Target: flagellar secretion chaperone FliS, from Ectothiorhodospiraceae.
Target sequence: MTYANMKLNQYQQVNNQSAEYADPHRLIQMLMEGFITRTAEAKAAMERGDINAKNTAVKKACGILHGLLDSLDFDKGGELASNLASMYFYQEKTLLLGHSRNEPEKLDEVMRLMREVKAGWDGIRDQAASEPDQRQTPPPESVGSISVSG
Starting binder sequence: MAFESEEEVRRRLRQLFEDAREILSDMTPEEARETLASYFNEEALLAAVRRYLLGDDDDDDDDD

Folding the sequences together gives this model.
């Protein structure tokens, strides 16, 4: 059994277990971290002049953003989904500009931004025990209740 | 909708996550997980993980 085949089987087994305990929040964390990693690889390749490695890393980073975009349900996610999509779009545009102009500072900007996005997303994990939909209003005193602090 | 600067994007993100935390705070853990899961297509997320993080190229069915 080759090393690549062992690695593939291991990942498929993990994915099957993850599907049984599906947690979109965790899958998104993995994708955000992967985006940061691929962008860092692209920057390193850019700085050493490895055009092929740069192109490959950028393609994978963009693919991750497209996967995140494709996963959004705009009907159910509303403003949350729209704002996430805009952020992914901004990051792709900035990454591609830095890629095409060989500007590593643009890749740094994109990585900093995604690290902050991921930090905020990670913080929701404790709050992922709560509902995302805001439009349910509580009883008549709801205005005061909306500012509830827990 | 496109943001024009890193600072604007970061501010909107912070507001976004604060709003999400506040909305979710009124639910049981199970309700929040199910509601959050409904905002995303899990199959699309899994396909992206397999394709771009695990090294699969275009082979994205569950399977094998």
């Amino acid at each position: 059994m080759t090393y690549a085949n062992m690695k593939l089987n291991q990942y498929q087994q993990v994915n099957n277990q993850s599907a049984e305990y599906a947690d979109p929040h965790r899958l998104i964390q993995m994708l955000m971290e992967g985006f940061i990693t691929r962008t860092a690889e692209a920057k390193a390749a850019m700085e050493r002049g490895d055009i092929n490695a740069k192109n490959t890393a950028v393609k994978k980073a963009c693919g991750i953003l497209h996967g995140l975009l494709d996963s959004l349900d705009f009907d159910k996610g509303g403003e949350l989904a729209s704002n996430l999509a805009s952020m992914y779009f901004y990051q792709e545009k900035t990454l591609l500009l830095g890629h095409s102009r060989n500007e590593p500072e643009k890749l740094d900007e994109v990585m900093r931004l995604m690290r902050e996005v991921k930090a905020g997303w990670d913080g929701i994990r404790d709050q992922a025990a709560s509902e995302p939909d805001q439009r349910q209003t509580p009883p008549p005193e709801s205005v005061g209740s909306i500012s509830v602090s827990g | 909708m496109a943001f024009e600067s890193e600072e604007e994007v970061r501010r909107r993100l912070r507001q976004l996550f604060e709003d999400a935390r506040e909305i979710l705070s009124d639910m049981t853990p199970e309700e929040a997980r199910e509601t959050l899961a409904s905002y995303f297509n899990e199959e699309a997320l899994l396909a992206a993980v397999r394709r771009y993080l695990l090294g699969d190229d275009d082979d994205d069915d569950d399977d094998d």
Nothing here is measured: the structures are computed, and the binding changes are a model's judgement of those predicted interfaces.

The starting binder serves as the first template. The first candidate carries one mutation, Ala20 to Val, in the binder's helix 1. Ala20 makes only slight contact with the target's Ile124. The candidate comes out ahead in the prediction and becomes the template. Val20 reaches both Leu80 and Ile124 of the target, and the likely reason is simply that a larger nonpolar side chain covers more of a nonpolar patch.

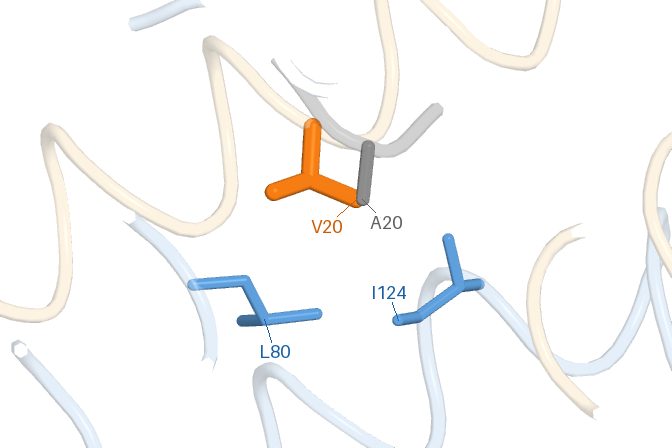
Ala20 to Val near target residues Leu80 and Ile124, with the old side chain in gray, the new one in orange and the target's residues in blue. Each close-up shows one of several predicted models, with close polar atoms joined by dashes; the text counts only contacts that most of the models share.

The second candidate combines two mutations, Leu16 to Ser in helix 1 and Tyr52 to Glu in helix 3. Leu16 lies against the target's Leu80 and Asn83; Tyr52 lies against Gly63 and Ile64. Predicted binding is greatly improved, and both mutations are carried forward. Ser16 still touches Leu80 and now hydrogen-bonds to Asn83, while Glu52 keeps both of Tyr52's contacts. A small polar residue probably suits polar Asn83, but this pair alone can't say which mutation matters.

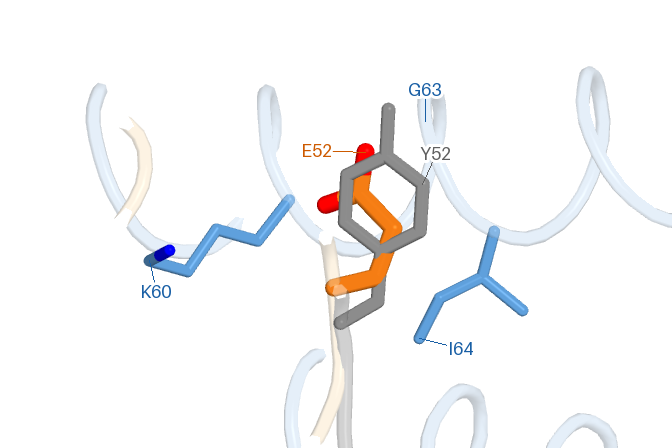
Tyr52 to Glu near target residues Lys60, Gly63 and Ile64.

The third candidate takes position 52 back by itself, Glu52 to Tyr, with Ser16 left in place. Glu52 rests on the target's Gly63 and Ile64. Predicted binding is essentially unchanged, and the template stays. Tyr52 rests on the same two residues. Since restoring Tyr costs nothing noticeable, the earlier gain more likely came from Ser16.

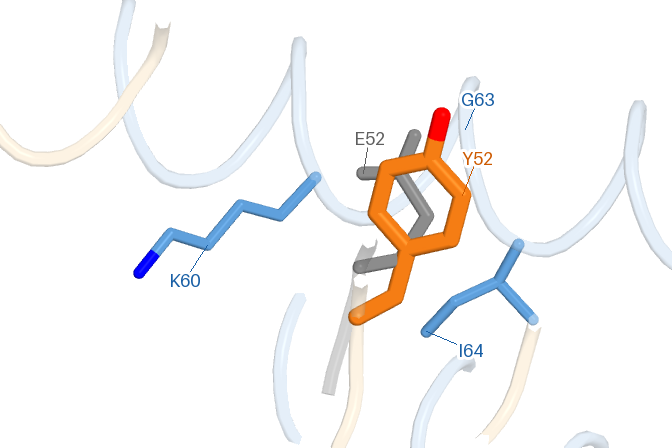
Glu52 to Tyr near target residues Lys60, Gly63 and Ile64.

Next come Ser16 to Leu and Tyr39 to Phe together. Ser16 touches the target's Leu80 and hydrogen-bonds to Asn83. Tyr39, in helix 2, packs against Lys76 and Gly77, and its backbone pairs with that of Asp73. The candidate is computed to be far less favorable and is dropped. Leu16 touches Leu80 and Asn83 without the hydrogen bond; Phe39 keeps its contacts and adds Leu80. Losing the polar match at Asn83 is the likelier cause, though Phe39 isn't cleared.

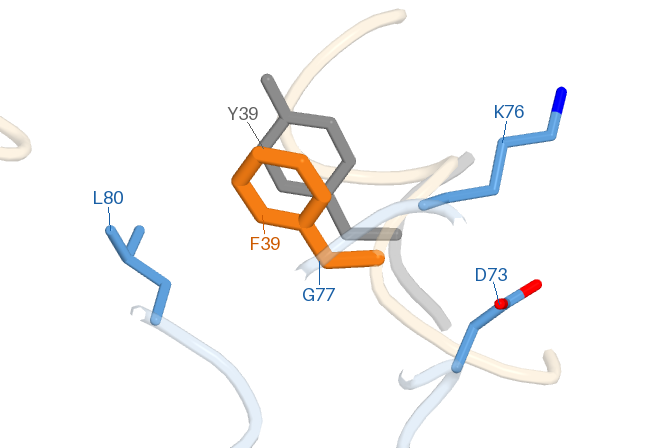
Tyr39 to Phe near target residues Asp73, Lys76, Gly77 and Leu80.

Another pair follows: Leu36 to Glu in helix 2 and Leu46 to Val in helix 3. Leu36 sits against the target's His25 and Trp121, and Leu46 against Leu27. This candidate is much less likely to bind, by the model, so the template stands. The binder shifts in its predicted pose. Glu36 keeps His25 and forms a salt bridge with Arg125, but it loses Trp121 and comes near the like-charged Asp23; Val46 hardly meets Leu27. A charge replacing a nonpolar side chain beside Trp121 probably hurts, though the two mutations aren't separated.

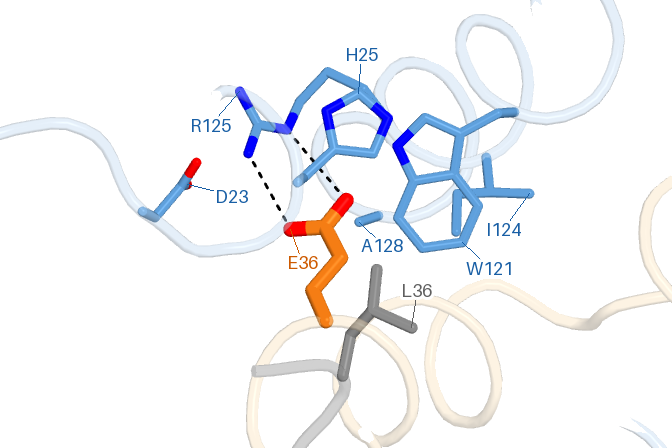
Leu36 to Glu near target residues Asp23, His25, Trp121, Ile124, Arg125 and Ala128.

The following candidate joins Thr28 to Ser, in the loop before helix 2, with Glu52 to Tyr. Thr28 has no lasting contact with the target, and Glu52 lies on Gly63 and Ile64. The model sees no real difference, and neither mutation is kept. Ser28 also stays clear of the target, and Tyr52 again covers Gly63 and Ile64. Position 28 appears to have little to offer the interface directly.

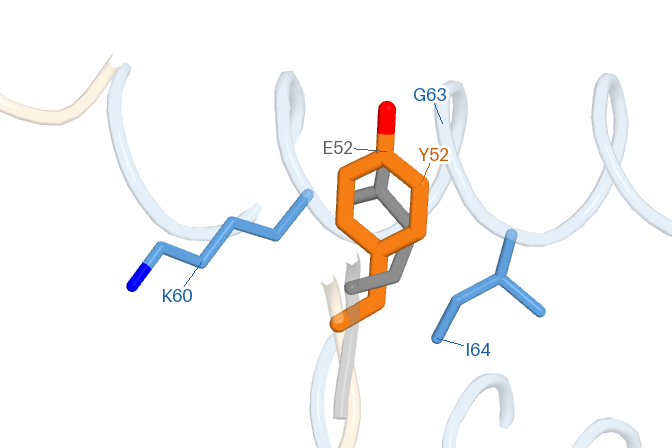
Glu52 to Tyr near target residues Lys60, Gly63 and Ile64.

Now Glu6 to Val, in helix 1, is paired with Glu52 to Ile. Glu6 packs against the target's Tyr90 and Leu113 but lies near Glu109, which has the same charge. Glu52 touches Gly63 and Ile64. The prediction is about level with the template, which is retained. Val6 holds Tyr90 and Leu113 without the like charge, and Ile52 holds Gly63 and Ile64. The contacts don't explain why removing a repulsion brings no visible gain here.

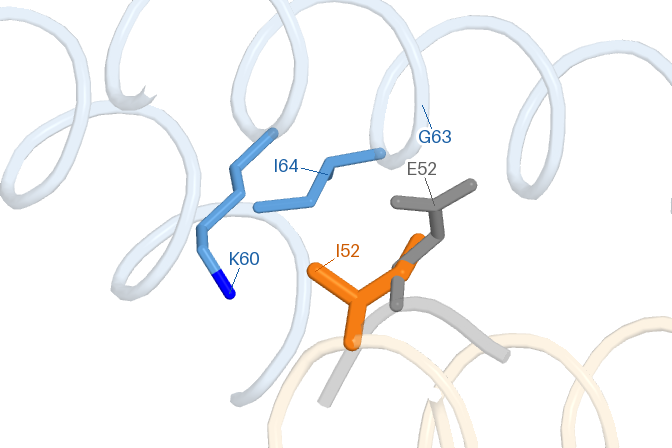
Glu52 to Ile near target residues Lys60, Gly63 and Ile64.

A single mutation comes next, Glu42 to Val, at the start of helix 3. Glu42 packs against the target's Pro24. Predicted binding is unchanged, and Glu42 remains. Val42 packs against Pro24 just as Glu did, so the charge at this position seems to matter little.

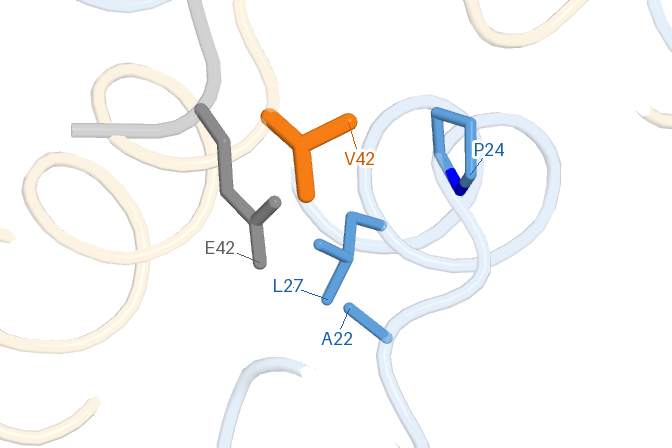
Glu42 to Val near target residues Ala22, Pro24 and Leu27.

Glu6 to Val returns, this time with Glu52 to Met. As before, Glu6 meets Tyr90 and Leu113 with Glu109 nearby, and Glu52 meets Gly63 and Ile64. The candidate is computed to be favorable against the template and replaces it. Val6 keeps its two contacts, while Met52 reaches Met30, Leu31 and Ile64, taking over the first two from the binder's Leu53. Less like charge and a longer nonpolar side chain may both help; the pair doesn't divide the credit.

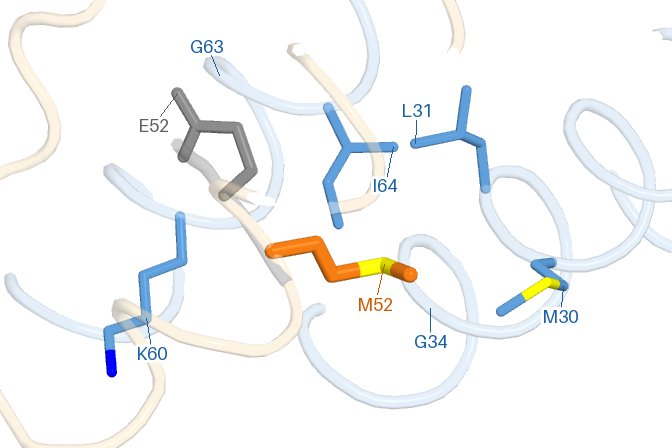
Glu52 to Met near target residues Met30, Leu31, Gly34, Lys60, Gly63 and Ile64.

Val6 to Glu is then combined with Leu36 to Ala. Val6 touches the target's Tyr90 and Leu113; Leu36 touches His25, Trp121 and Ile124. The candidate falls far behind in the prediction, and the template is kept. The pose shifts again: Glu6 makes only slight contact with Lys93, and Ala36 meets Pro24, His25 and Trp121 but not Ile124. The shorter side chain probably fills the site less well, though Glu6 may share the blame.

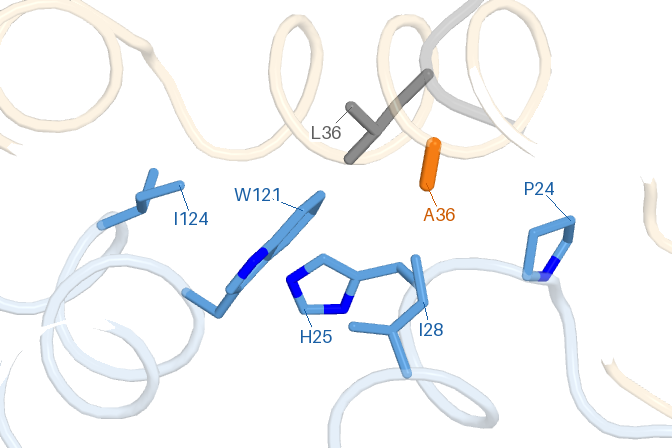
Leu36 to Ala near target residues Pro24, His25, Ile28, Trp121 and Ile124.

Met52 to Glu is tried alone, with Val6 kept. Met52 packs against the target's Met30, Leu31 and Ile64. The candidate scores about the same, and Met52 stays. Glu52 returns to Gly63 and Ile64, while Leu53 of the binder regains Met30 and Leu31. That neighbor may make up for the lost contacts, so Met52 can't be called the source of the previous gain.

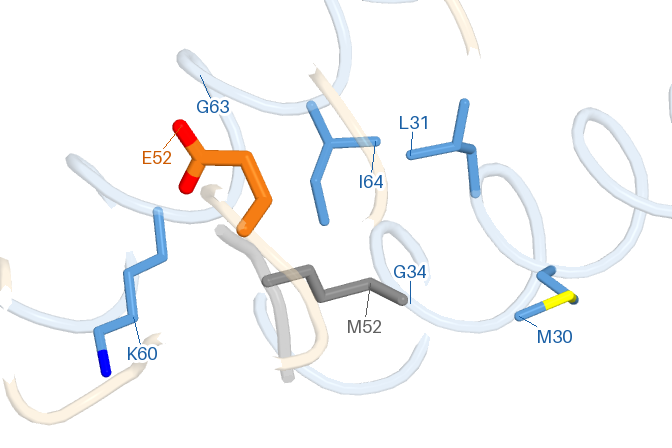
Met52 to Glu near target residues Met30, Leu31, Gly34, Lys60, Gly63 and Ile64.

Two helix 1 mutations come together: Val6 to Glu and Arg10 to Leu. Val6 packs against Tyr90 and Leu113. Arg10 packs against Leu113 and forms a salt bridge with the target's Glu116, though like-charged Arg112 is close. The candidate comes out behind in the prediction and is set aside. Glu6 keeps its packing and gains a salt bridge with Arg112, but nears Glu109; Leu10 touches Met87 and Glu116. Losing Arg10's opposite charge beside Glu116 is a plausible cause, not an isolated one.

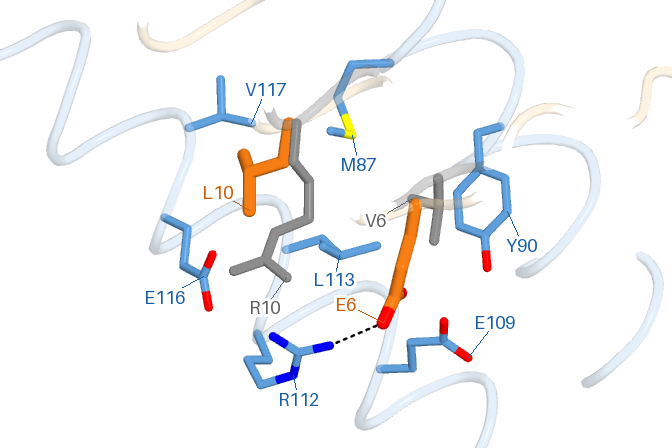
Val6 to Glu and Arg10 to Leu near target residues Met87, Tyr90, Glu109, Arg112, Leu113, Glu116 and Val117.

Pro29 to Gly, at the start of helix 2, is joined by Asn41 to Ser, in the loop before helix 3. Pro29 only grazes the target's Ala128. Asn41 packs against Ser71, and the two backbones hydrogen-bond. Predicted binding holds steady, and the template is unaltered. Gly29 loses its slight contact, while Ser41 preserves both the packing and the backbone bond. That bond doesn't depend on the side chain, which may be why Ser is tolerated.

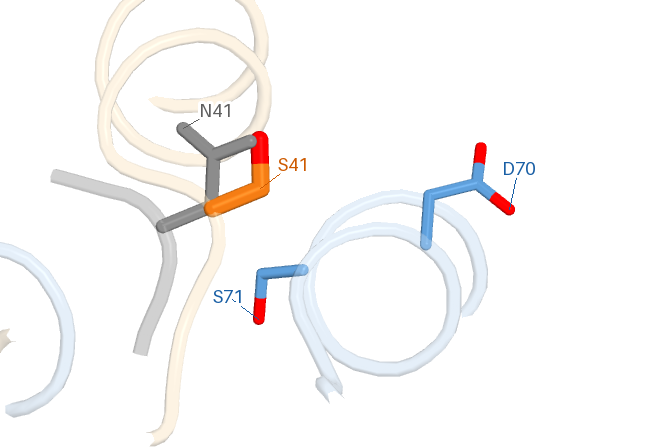
Asn41 to Ser near target residues Asp70 and Ser71.

Pro29 to Gly is also tested alone. Pro29 has just its faint touch on Ala128 of the target. The model finds no meaningful change, and Pro29 is retained. Gly29 touches Ala128 just as faintly, so there is little interface here to gain or lose.

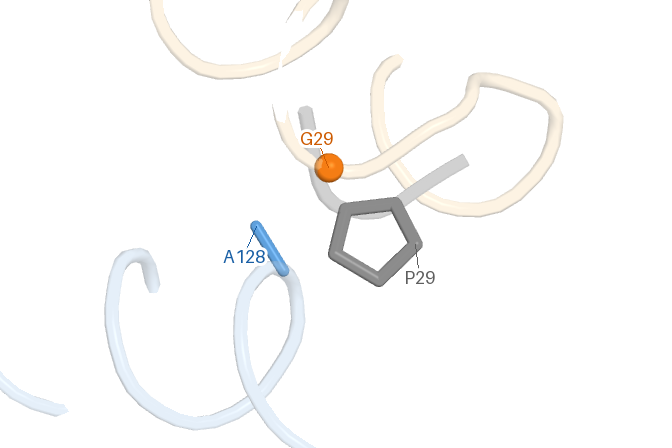
Pro29 to Gly near target residue Ala128.

Leu13 to Met, in helix 1, is paired with Val49 to Glu, in helix 3. Leu13 packs against the target's Asn83, Leu84, Met87 and Val117; Val49 packs against Leu27, Met30 and Leu31. Predicted binding is sharply reduced, and both mutations are discarded. Met13 keeps all four contacts, whereas Glu49 keeps only Leu27. A charged side chain in a nonpolar pocket is the likelier culprit, although Met13 was not tested separately.

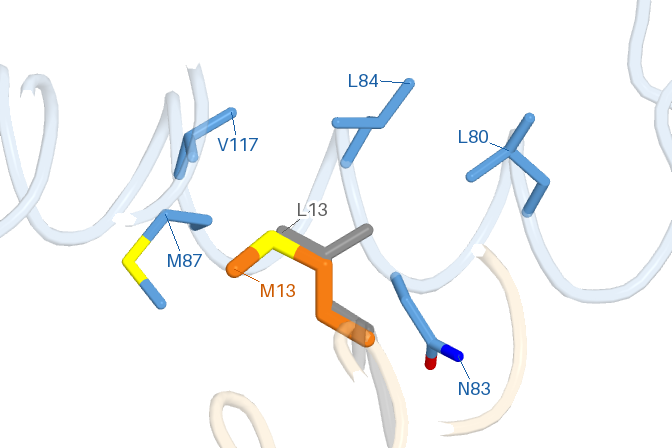
Leu13 to Met near target residues Leu80, Asn83, Leu84, Met87 and Val117.

Leu45 to Phe, in helix 3, stands alone. Leu45 packs against the target's Pro24, Leu27, Ile28 and Ser71. The candidate is computed to be highly unfavorable, and Leu45 stays. Phe45 touches the same four residues, so its own contacts don't explain the drop; the bulkier aromatic ring may simply fit poorly. The binder's Arg14 also loses its salt bridge with Glu116.

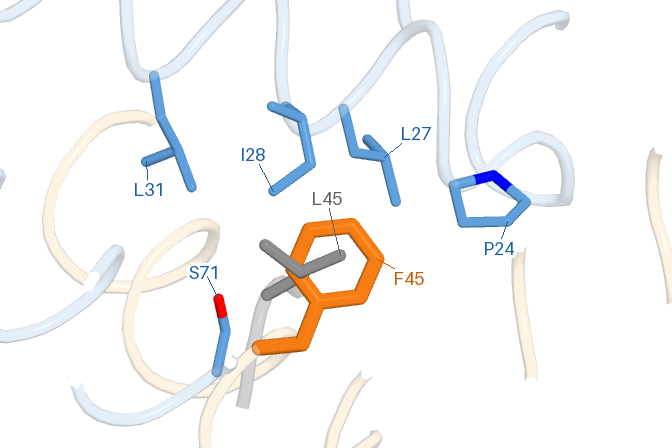
Leu45 to Phe near target residues Pro24, Leu27, Ile28, Leu31 and Ser71.

Arg33 to Ala, in helix 2, is another single mutation. Arg33 barely meets the target's Asp23. Predicted binding is no different, and the template remains. Ala33 lightly touches Arg125 instead. Arg14 loses its salt bridge with Glu116 here too, without an overall penalty, so that loss alone is a poor explanation for the result with Phe45.

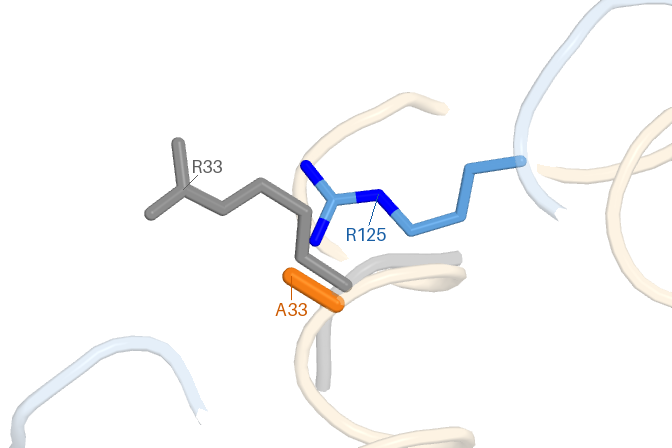
Arg33 to Ala near target residue Arg125, with the old binder laid onto the new pose.

Glu42 to Leu revisits the start of helix 3. Glu42 packs against the target's Pro24. The candidate ranks level with the template and isn't adopted. Leu42 touches Ala22 instead of Pro24. As with Val42, a nonpolar side chain neither helps nor harms noticeably.

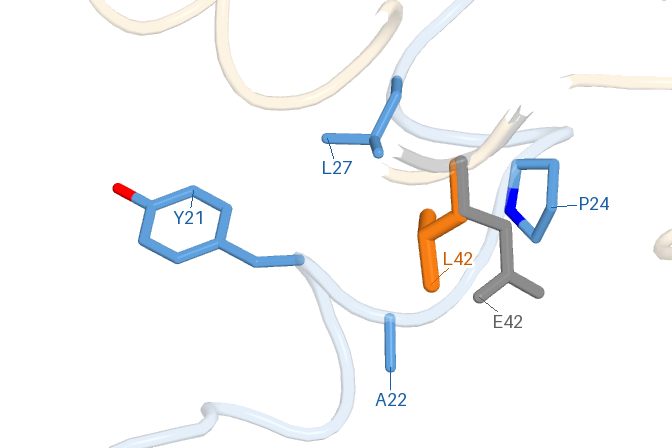
Glu42 to Leu near target residues Tyr21, Ala22, Pro24 and Leu27.

The best design is therefore the template carrying Val6, Ser16, Val20 and Met52, and its predicted binding is far better than that of the starting binder.
Final binder sequence: MAFESVEEVRRRLRQSFEDVREILSDMTPEEARETLASYFNEEALLAAVRRMLLGDDDDDDDDD

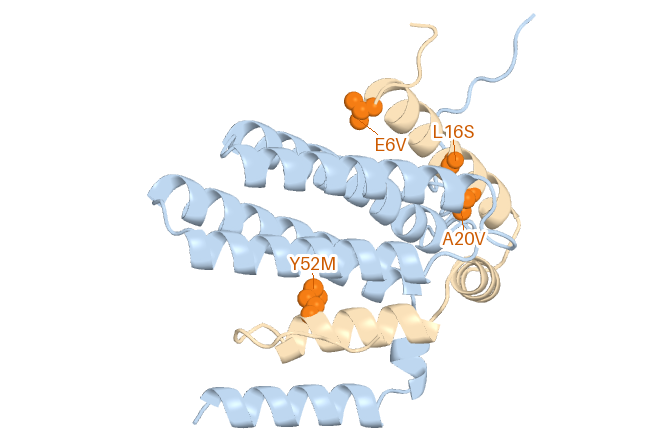
The whole final complex, with the target in pale blue, the binder in pale orange and the side chains that differ from the start as orange spheres.

Taken together, the predictions favor a binder that covers this target's nonpolar surface with well-fitted nonpolar side chains and places polar ones where they have a partner. In helix 1, Val20 suits Leu80 and Ile124, and this is the clearest single gain. Ser16 suits Asn83: Leu there accompanies a large loss, and the gain that came with Ser is hard to credit to position 52. Arg10 is worth keeping opposite Glu116, and Val6 looks suitable beside Tyr90 and Leu113, but neither was isolated.

In helices 2 and 3, keep Leu45 among Pro24, Leu27 and Ile28; Phe is strongly disfavored even by itself. Leu36 near Trp121 and Val49 near Leu27, Met30 and Leu31 also appear to need nonpolar side chains of adequate size, though each was changed only alongside another residue. Avoid placing charge at either. Phe17 and Phe40 both pack against Trp121, but no mutation tests them.

Positions 28, 29, 33 and 42 tolerate the changes tried, as does Asn41 to Ser. Position 52 accepts Tyr, Glu, Ile or Met with little clear preference. Such sites are better used for other design needs than for seeking stronger predicted binding. The broader lesson is that matching contacts don't guarantee a matching result, as Phe45 shows, and that a paired mutation needs a separate test before either half earns the credit.